The target is a bacterial protein of the C_GCAxxG_C_C family, named for a cysteine-rich sequence motif. The site is a patch of helices and loops that offers exposed backbone, several leucines and aromatic rings, and a cluster of lysines and glutamates. The binder is a 113-residue nanobody.

Target sequence: MTKTEKALENFGNYNCCQVIINAFAEELNLNMDTALKISSGFGGGMTKAEVCGAVSGACMAISLKHGSADWENLESKEKVKKSVNKFMNEFIEKHGSCTCKGLLGYDKSTEEGAKIIKEKELGEKLCPGFIESAIKIAEDII

Starting nanobody: EVQLVESGGGVVQPGGSLRLSCVASRITGKIDLMAWYRQTPGNQRDWLATIEEDDEIEYADSVKGRFTVSRDNAKNTVYLQMNSLRPEDTALYYCRDIEKNYWGQGTLVTVSS

Predicted structure:
């Protein structure tokens, strides 16, 4: 089962960030319970229709692979910055935006936007493609 | 295949107005959810407004009161009326069919004195 297939199997029960980090957690030796808890606040573009959860989840995975707990490790710091920038640039070039409002064409953080997104099923129609993209781009970087 | 073609871009002075058009070809019936975006070099495309099948419109805060969206279903065309233009409105303007996730190629608006 591919990472994309695993992520999409749980989409709907978990938010976009949770499904991304869950797809990478085993490979990156991240405790699954911890992964799902830390990512739980990143749905709906951190509840403000800002950065898409699939994007933030991928950035977390990249950070876990290339990051260091040692603030003096400048090599790791630079690698993370370059890797996240590469991911962000590729995602934005492909989809035009990295924010939920840009990707969905509505501000989900408003009552009106959230209602329309639900009625038109925009999350169901569009977000699987964003999740797939985020995973495939991140796999080339991790 | 659905195609979206934007037009109406050009050079205008600050405080001026422009009307952009987005013609959708090979669409049966009415236009689906249509949106306008803009992009400056090196940046993501910023959502501006979405018009629904029943002509209800959602605007981003940055353009409320200055920009108006409308459409003519007989012509499969969506319009963006831009008033009180500012230099920061200089951008490539795109239309998008949200549900089908199709983009036009964009039309350039330059606001300069």
């Amino acid at each position: 089962m591919t990472k994309t297939e695993k992520a999409l199997e749980n989409f709907g029960n978990y938010n976009c960030c949770q499904v991304i980090i869950n797809a990478f957690a085993e490979e990156l030796n991240l405790n699954m319970d911890t992964a799902l808890k830390i990512s739980s606040g990143f749905g709906g573009g951190m509840t403000k229709a800002e950065v898409c959860g699939a994007v933030s989840g991928a950035c977390m995975a990249i950070s876990l692979k290339h990051g260091s707990a040692d603030w003096e490790n400048l090599e790791s710091k630079e690698k993370v910055k370059k890797s996240v920038n590469k991911f962000m640039n590729e995602f934005i070039e492909k989809h035009g935006s990295c924010t939920c409002k840009g990707l969905l064409g509505y501000d989900k953080s408003t009552e009106e936007g959230a209602k329309i997104i639900k009625e038109k099923e925009l999350g169901e129609k569009l977000c699987p493609g964003f999740i797939e993209s985020a995973i495939k781009i991140a796999e080339d970087i991790i | 295949e659905v195609q979206l073609v934007e037009s109406g871009g050009g050079v205008v002075q600050p405080g001026g107005s422009l009307r952009l058009s987005c013609v959708a070809s090979r669409i049966t019936g009415k236009i689906d959810l249509m949106a306008w975006y803009r992009q400056t070099p090196g940046n993501q495309r910023d959502w501006l407004a979405t018009i629904e099948e029943d002509d209800e419109i959602e605007y981003a805060d940055s353009v409320k009161g200055r920009f108006t969206v409308s459409r003519d279903n007989a012509k499969n065309t969506v319009y963006l009326q831009m008033n009180s233009l500012r230099p920061e409105d200089t951008a490539l303007y795109y239309c998008r069919d949200i549900e089908k996730n199709y983009w036009g190629q964009g039309t350039l608006v330059t606001v300069s004195s």

Residues are numbered sequentially along each chain, not by an antibody scheme. Every structure and effect described here is a computed prediction, plausible but untested by experiment.

The starting nanobody uses its framework as well as its three binding loops, the CDRs. Framework residues Y37, Q44, R45 and W47 lie along the target between G96 and Y106, while the CDRs meet part of that stretch and extend over target residues from I116 to L126. Each variant is compared with the working design, meaning the best one so far.

## Variant 1: serine in CDR1

The model suggests that L to S at position 33 leaves affinity for the target lower than before. The binder's L33 rests against target K120 and L122. Serine makes hydrogen bonds to target Y106 and K120 but no longer reaches L122. Nearby, the binder's E52 loses its hydrogen bond to target Y106, and its E99 switches salt bridge partners from target K125 to K120. The new polar contacts seem a poor trade for nonpolar packing, and leucine stays.

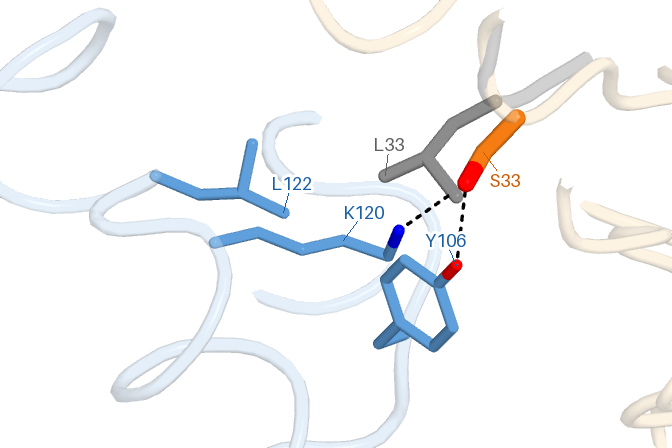
L to S at position 33, with the old side chain in gray, the new one in orange, and target Y106, K120 and L122 in blue. Only one of the repeated predictions is pictured each time, with dashes for its possible hydrogen bonds; some don't hold up in repeat predictions, and the text doesn't count them.

## Variant 2: aspartate in CDR3

If R to D at position 96 is introduced, binding is expected to weaken sharply. The binder's R96 donates hydrogen bonds to the backbone of target G102 and L103. Aspartate is much shorter and negatively charged, so it is poorly suited to facing backbone carbonyl oxygens. The model cannot place this variant reliably, leaving no new contacts to inspect, and the mutation is dropped.

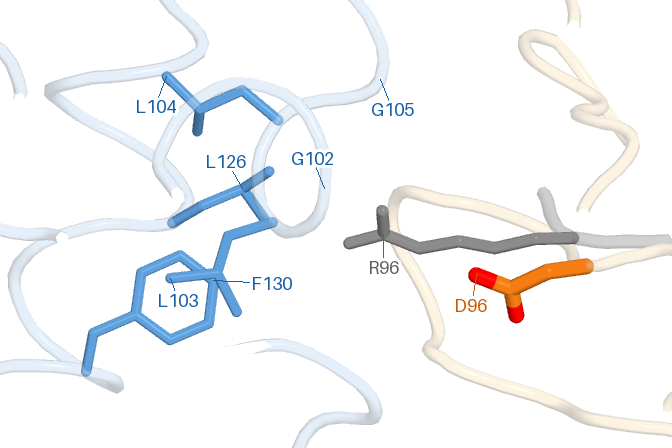
R to D at position 96, with target G102, L103, L126 and F130.

## Variant 3: arginine in CDR2

The predicted result of E to R at position 56 is a gain in binding. The binder's glutamate has no lasting contact with the target, whereas arginine forms a salt bridge with target E119. The binder's E52 also gives up target Y106 and I116 for a salt bridge with target K120. Better charge pairing along this helix probably explains the gain, and R56 joins the working design.

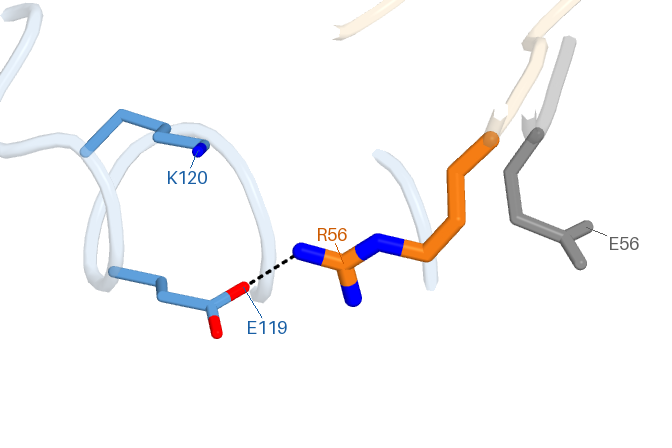
E to R at position 56, with target E119 and K120.

## Variant 4: glycine in CDR3

In the variant with E to G at position 99, the modelled interaction is weakened. The binder's E99 forms a salt bridge with target K125, while glycine only grazes target L126. New contacts appear elsewhere, including a hydrogen bond from binder E52 to target Y106, but they apparently cannot replace the charge pair. Glycine may also make the loop floppier. The working design keeps E99.

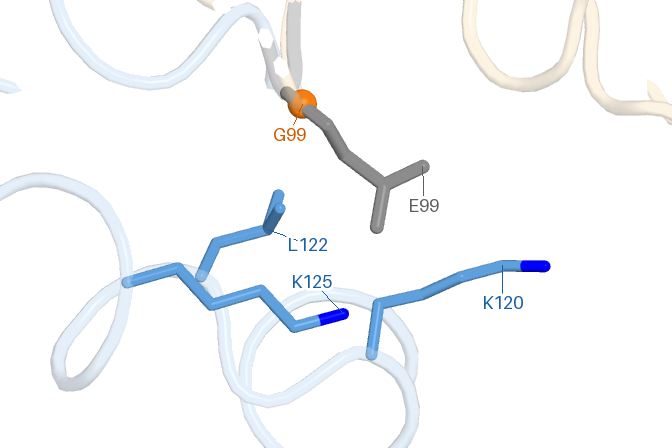
E to G at position 99, with target K120, L122 and K125.

## Variant 5: tyrosine in CDR3

Basically, I to Y at position 98 pushes predicted binding far downward. In the working design, I98 nestles against target L104 and L122. With tyrosine, the model finds no convincing arrangement of the complex. A long ring with a polar tip may simply not fit beside those leucines, and the mutation is set aside.

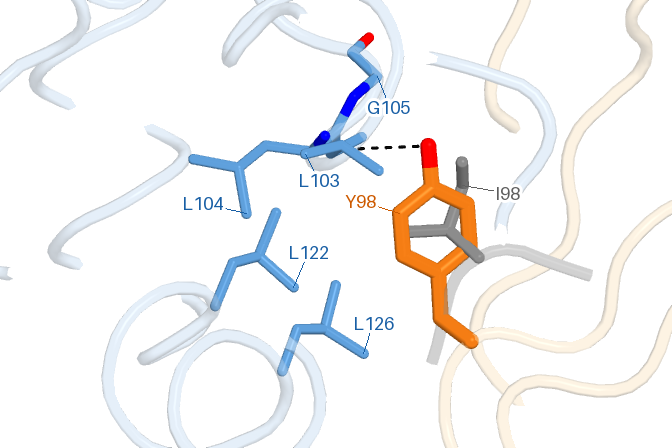
I to Y at position 98, with target L103, L104, L122 and L126.

## Variant 6: valine in CDR1

With L to V at position 33, computed affinity goes down steeply. Valine keeps leucine's contact with target K120 but touches target Y106 in place of L122, and the binder's E52 returns to target Y106 and I116. Being nonpolar is evidently not enough here. Valine is a carbon shorter than leucine and probably lacks the reach for target L122. Leucine is retained.

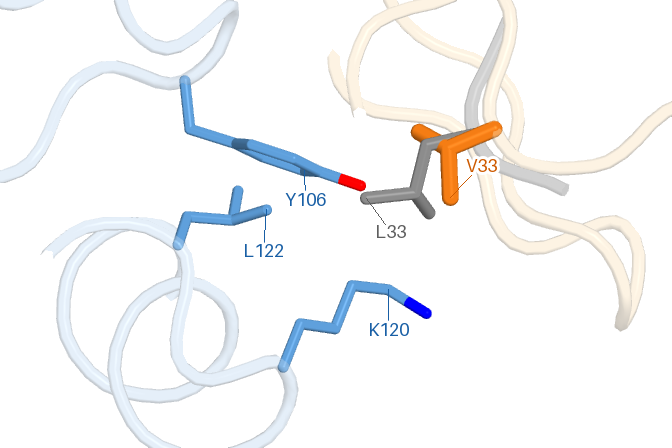
L to V at position 33, with target Y106, K120 and L122.

## Variant 7: tyrosine in CDR1

The model suggests that L to Y at position 33 leaves affinity much lower than before. Tyrosine lies against target K120 and hydrogen bonds to it, but loses leucine's contact with target L122. The binder's I98 comes away from L122 as well, so the larger side chain seems to disturb packing beyond its own position. The working design is unchanged.

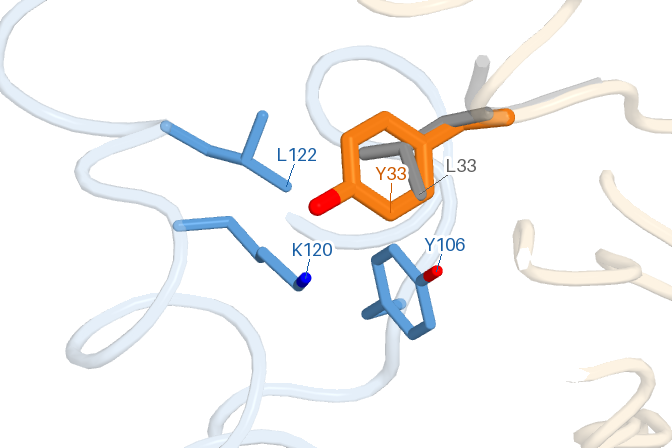
L to Y at position 33, with target Y106, K120 and L122.

## Variant 8: tryptophan in CDR2

If T to W at position 50 is introduced, binding is predicted to weaken greatly. The binder's small T50 hydrogen bonds to the backbone of target G105 and sits against target Y106. Tryptophan removes the hydroxyl and adds a double ring where the two proteins are already close. Crowding is a likely cause, though there is no trustworthy structure of the variant complex to confirm it. Threonine stays.

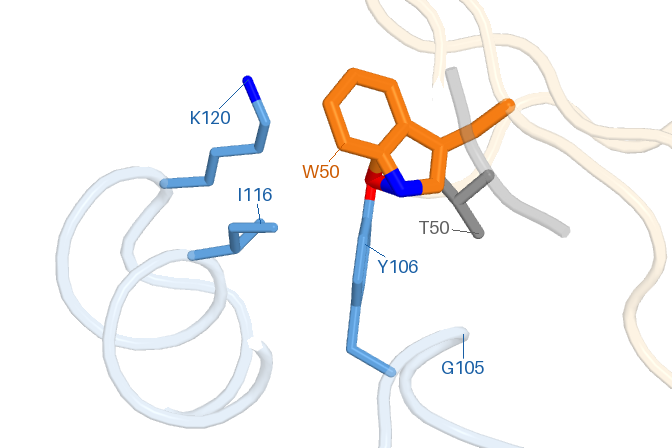
T to W at position 50, with target G105, Y106, I116 and K120.

## Variant 9: serine in CDR3

The model's call for R to S at position 96 is a large loss of binding. Arginine's hydrogen bonds to the backbone of target G102 and L103 disappear, and serine finds no stable partner. The binder's L33 and I98 also both lose target L122, despite new contacts such as binder W47 against target K101. Since serine is neutral, aspartate's charge was probably not the whole problem earlier, as both lack arginine's reach. R96 remains.

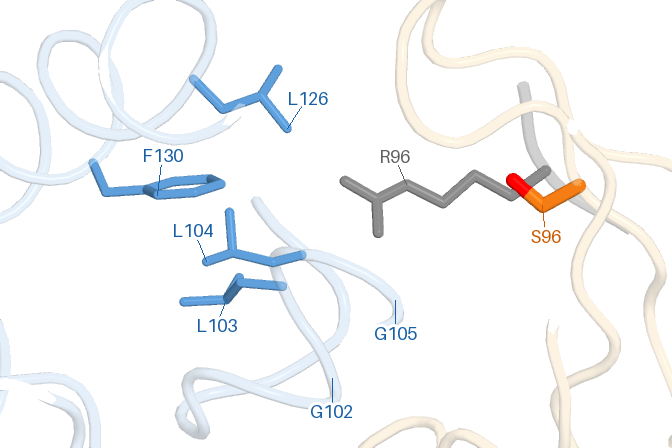
R to S at position 96, with target G102, L103, L126 and F130.

## Variant 10: phenylalanine in CDR1

In the variant with L to F at position 33, the predicted interaction is much weaker. The ring touches target K120 but, unlike leucine, misses L122. The binder's E52 also trades its salt bridge with target K120 for packing against target Y106 and I116. Phenylalanine is tyrosine without the hydroxyl, which suggests that the ring itself fits poorly. The mutation is discarded.

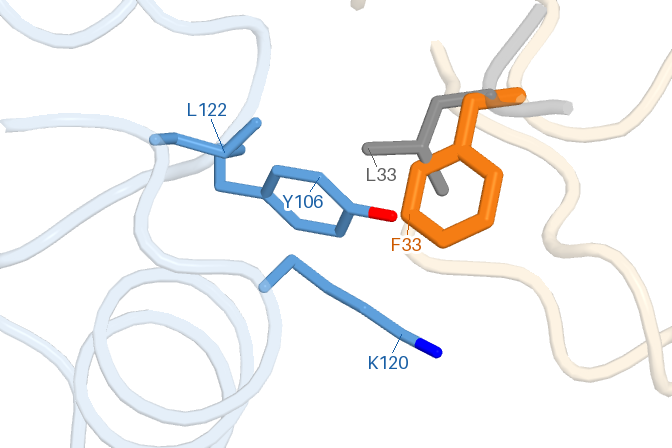
L to F at position 33, with target Y106, K120 and L122.

## Variant 11: phenylalanine in CDR3

Put simply, R to F at position 96 pushes modelled binding sharply downward. A ring might seem a match for nearby target L126 and F130, but it cannot donate the hydrogen bonds that arginine makes to target G102 and L103. No dependable model of the complex emerges. Bulk appears to be no substitute for those bonds, and arginine is kept.

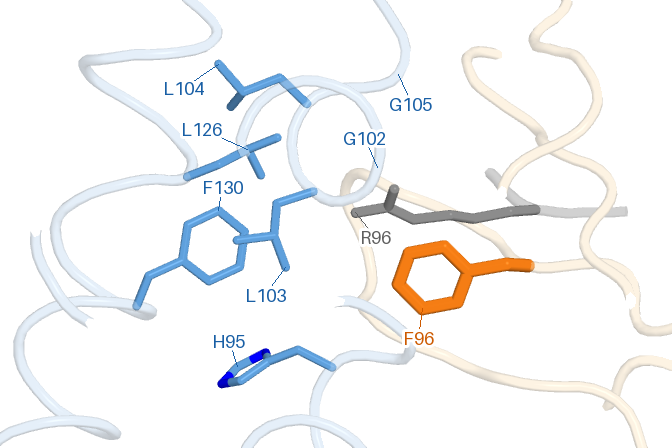
R to F at position 96, with target H95, G102, L103, L126 and F130.

## Variant 12: valine in CDR3

With I to V at position 98, predicted affinity goes up. Isoleucine touches target L104 and L122, while valine, a carbon smaller, touches only L122. Nothing new forms, so the contacts do not explain the gain. Perhaps the smaller side chain sits more easily in a tight space, which would also fit the result with tyrosine. V98 joins R56 in the working design.

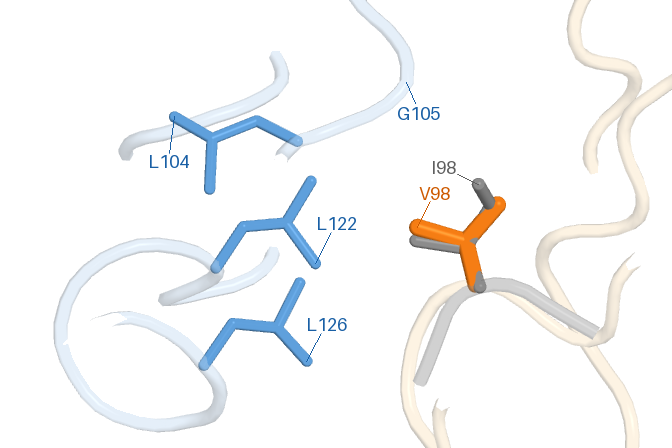
I to V at position 98, with target L104, G105, L122 and L126.

## Variant 13: leucine in CDR3

The model suggests that V to L at position 98 leaves affinity lower than before. Leucine lies against target G105 and Y106 instead of valine's partner, L122. The binder's L33 and E52 pick up contacts with target Y106 and I116, respectively, without rescuing the result. Valine and isoleucine both branch right next to the backbone, while leucine branches farther out, so shape may matter along with size. Valine stays.

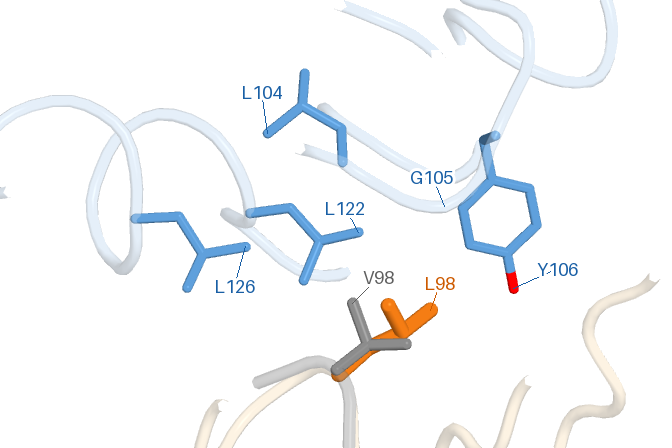
V to L at position 98, with target G105, Y106 and L122.

## Variant 14: another tyrosine in CDR3

If R to Y at position 96 is introduced, binding is expected to fall a long way. Tyrosine can donate a hydrogen bond, but one hydroxyl on a rigid ring is probably a poor stand-in for the flexible arginine that engages both target G102 and L103. The model does not settle on a bound structure for this variant, and the working design keeps R96.

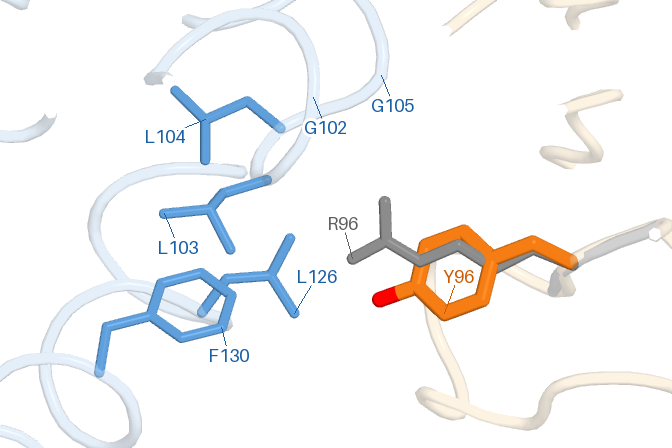
R to Y at position 96, laid onto the earlier design's pose, with target G102, L103, L126 and F130.

## Variant 15: glutamate in CDR3

The model's call for N to E at position 101 is a gain in binding. The binder's asparagine rests on target L126, whereas the longer glutamate hydrogen bonds to target H95 and lies against F130. Binder E99 takes over the contact with target L122 from V98, and binder R56 ends up near the like-charged target K120. The new hold on H95 and F130 plausibly outweighs that repulsion. E101 is carried forward with R56 and V98.

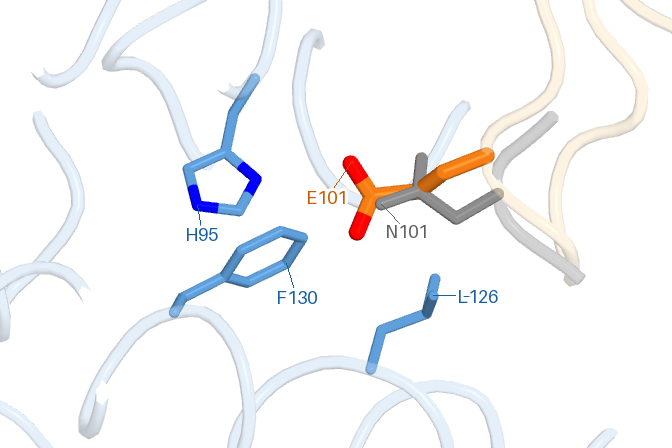
N to E at position 101, with target H95, L126 and F130.

## Variant 16: glycine in CDR1

In the variant with L to G at position 33, the computed interaction is greatly weakened. Leucine's packing against target K120 and L122 gives way to faint contact with target Y106 and K120. The binder's D32 loses a salt bridge with target K120 and its E58 leaves target Y106, although its E52 regains Y106 and I116. Removing the side chain probably leaves a gap and loosens the loop, so leucine stays.

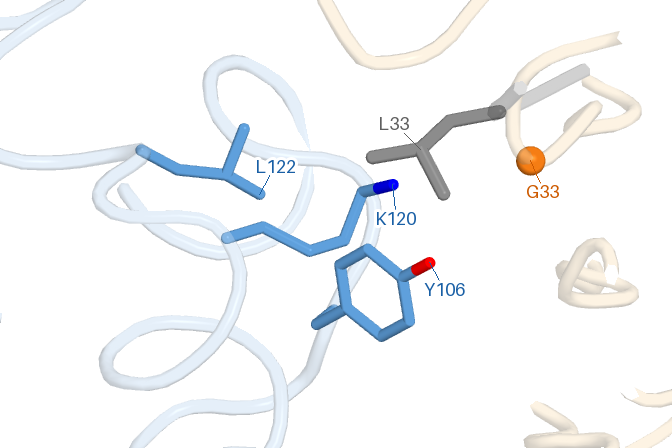
L to G at position 33, with target Y106, K120 and L122.

## What this target wants from a binder

The best design overall combines E to R at position 56, I to V at position 98 and N to E at position 101. It is predicted to bind far better than the starting nanobody, and the model is confident in its interface.

Final sequence: EVQLVESGGGVVQPGGSLRLSCVASRITGKIDLMAWYRQTPGNQRDWLATIEEDDRIEYADSVKGRFTVSRDNAKNTVYLQMNSLRPEDTALYYCRDVEKEYWGQGTLVTVSS

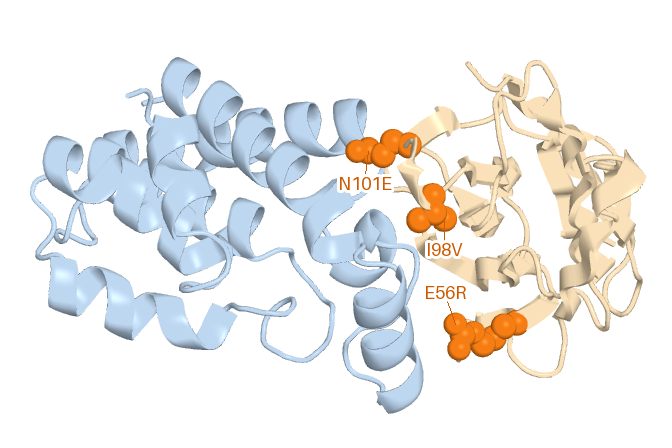
The whole final complex, with the target in pale blue, the binder in pale orange, and the side chains that differ from the start as orange spheres.

The predictions favor a binder that grips the target's exposed backbone. Binder position 96 calls for arginine to hydrogen bond to target G102 and L103, and position 50 suits a small threonine against target G105. The binder's Y37, Q44, R45 and W47 add more backbone hydrogen bonds, though no variant tests them.

Around target L122, the predictions favor aliphatic side chains of a particular size. Leucine does best at binder position 33, where every replacement tried loses the contact with L122, and compact valine does best at position 98.

Farther out, they favor long, charged side chains with partners in reach. In the final design, binder R56 pairs with target E112 and E119, binder D32 and E52 with target K120, and binder E99 with target K125, while binder E101 hydrogen bonds to target H95.

The changes to avoid, according to the model, are aromatic rings at binder positions 33, 50, 96 and 98, and shorter side chains at 33, 96 and 99, even when they bring new contacts elsewhere.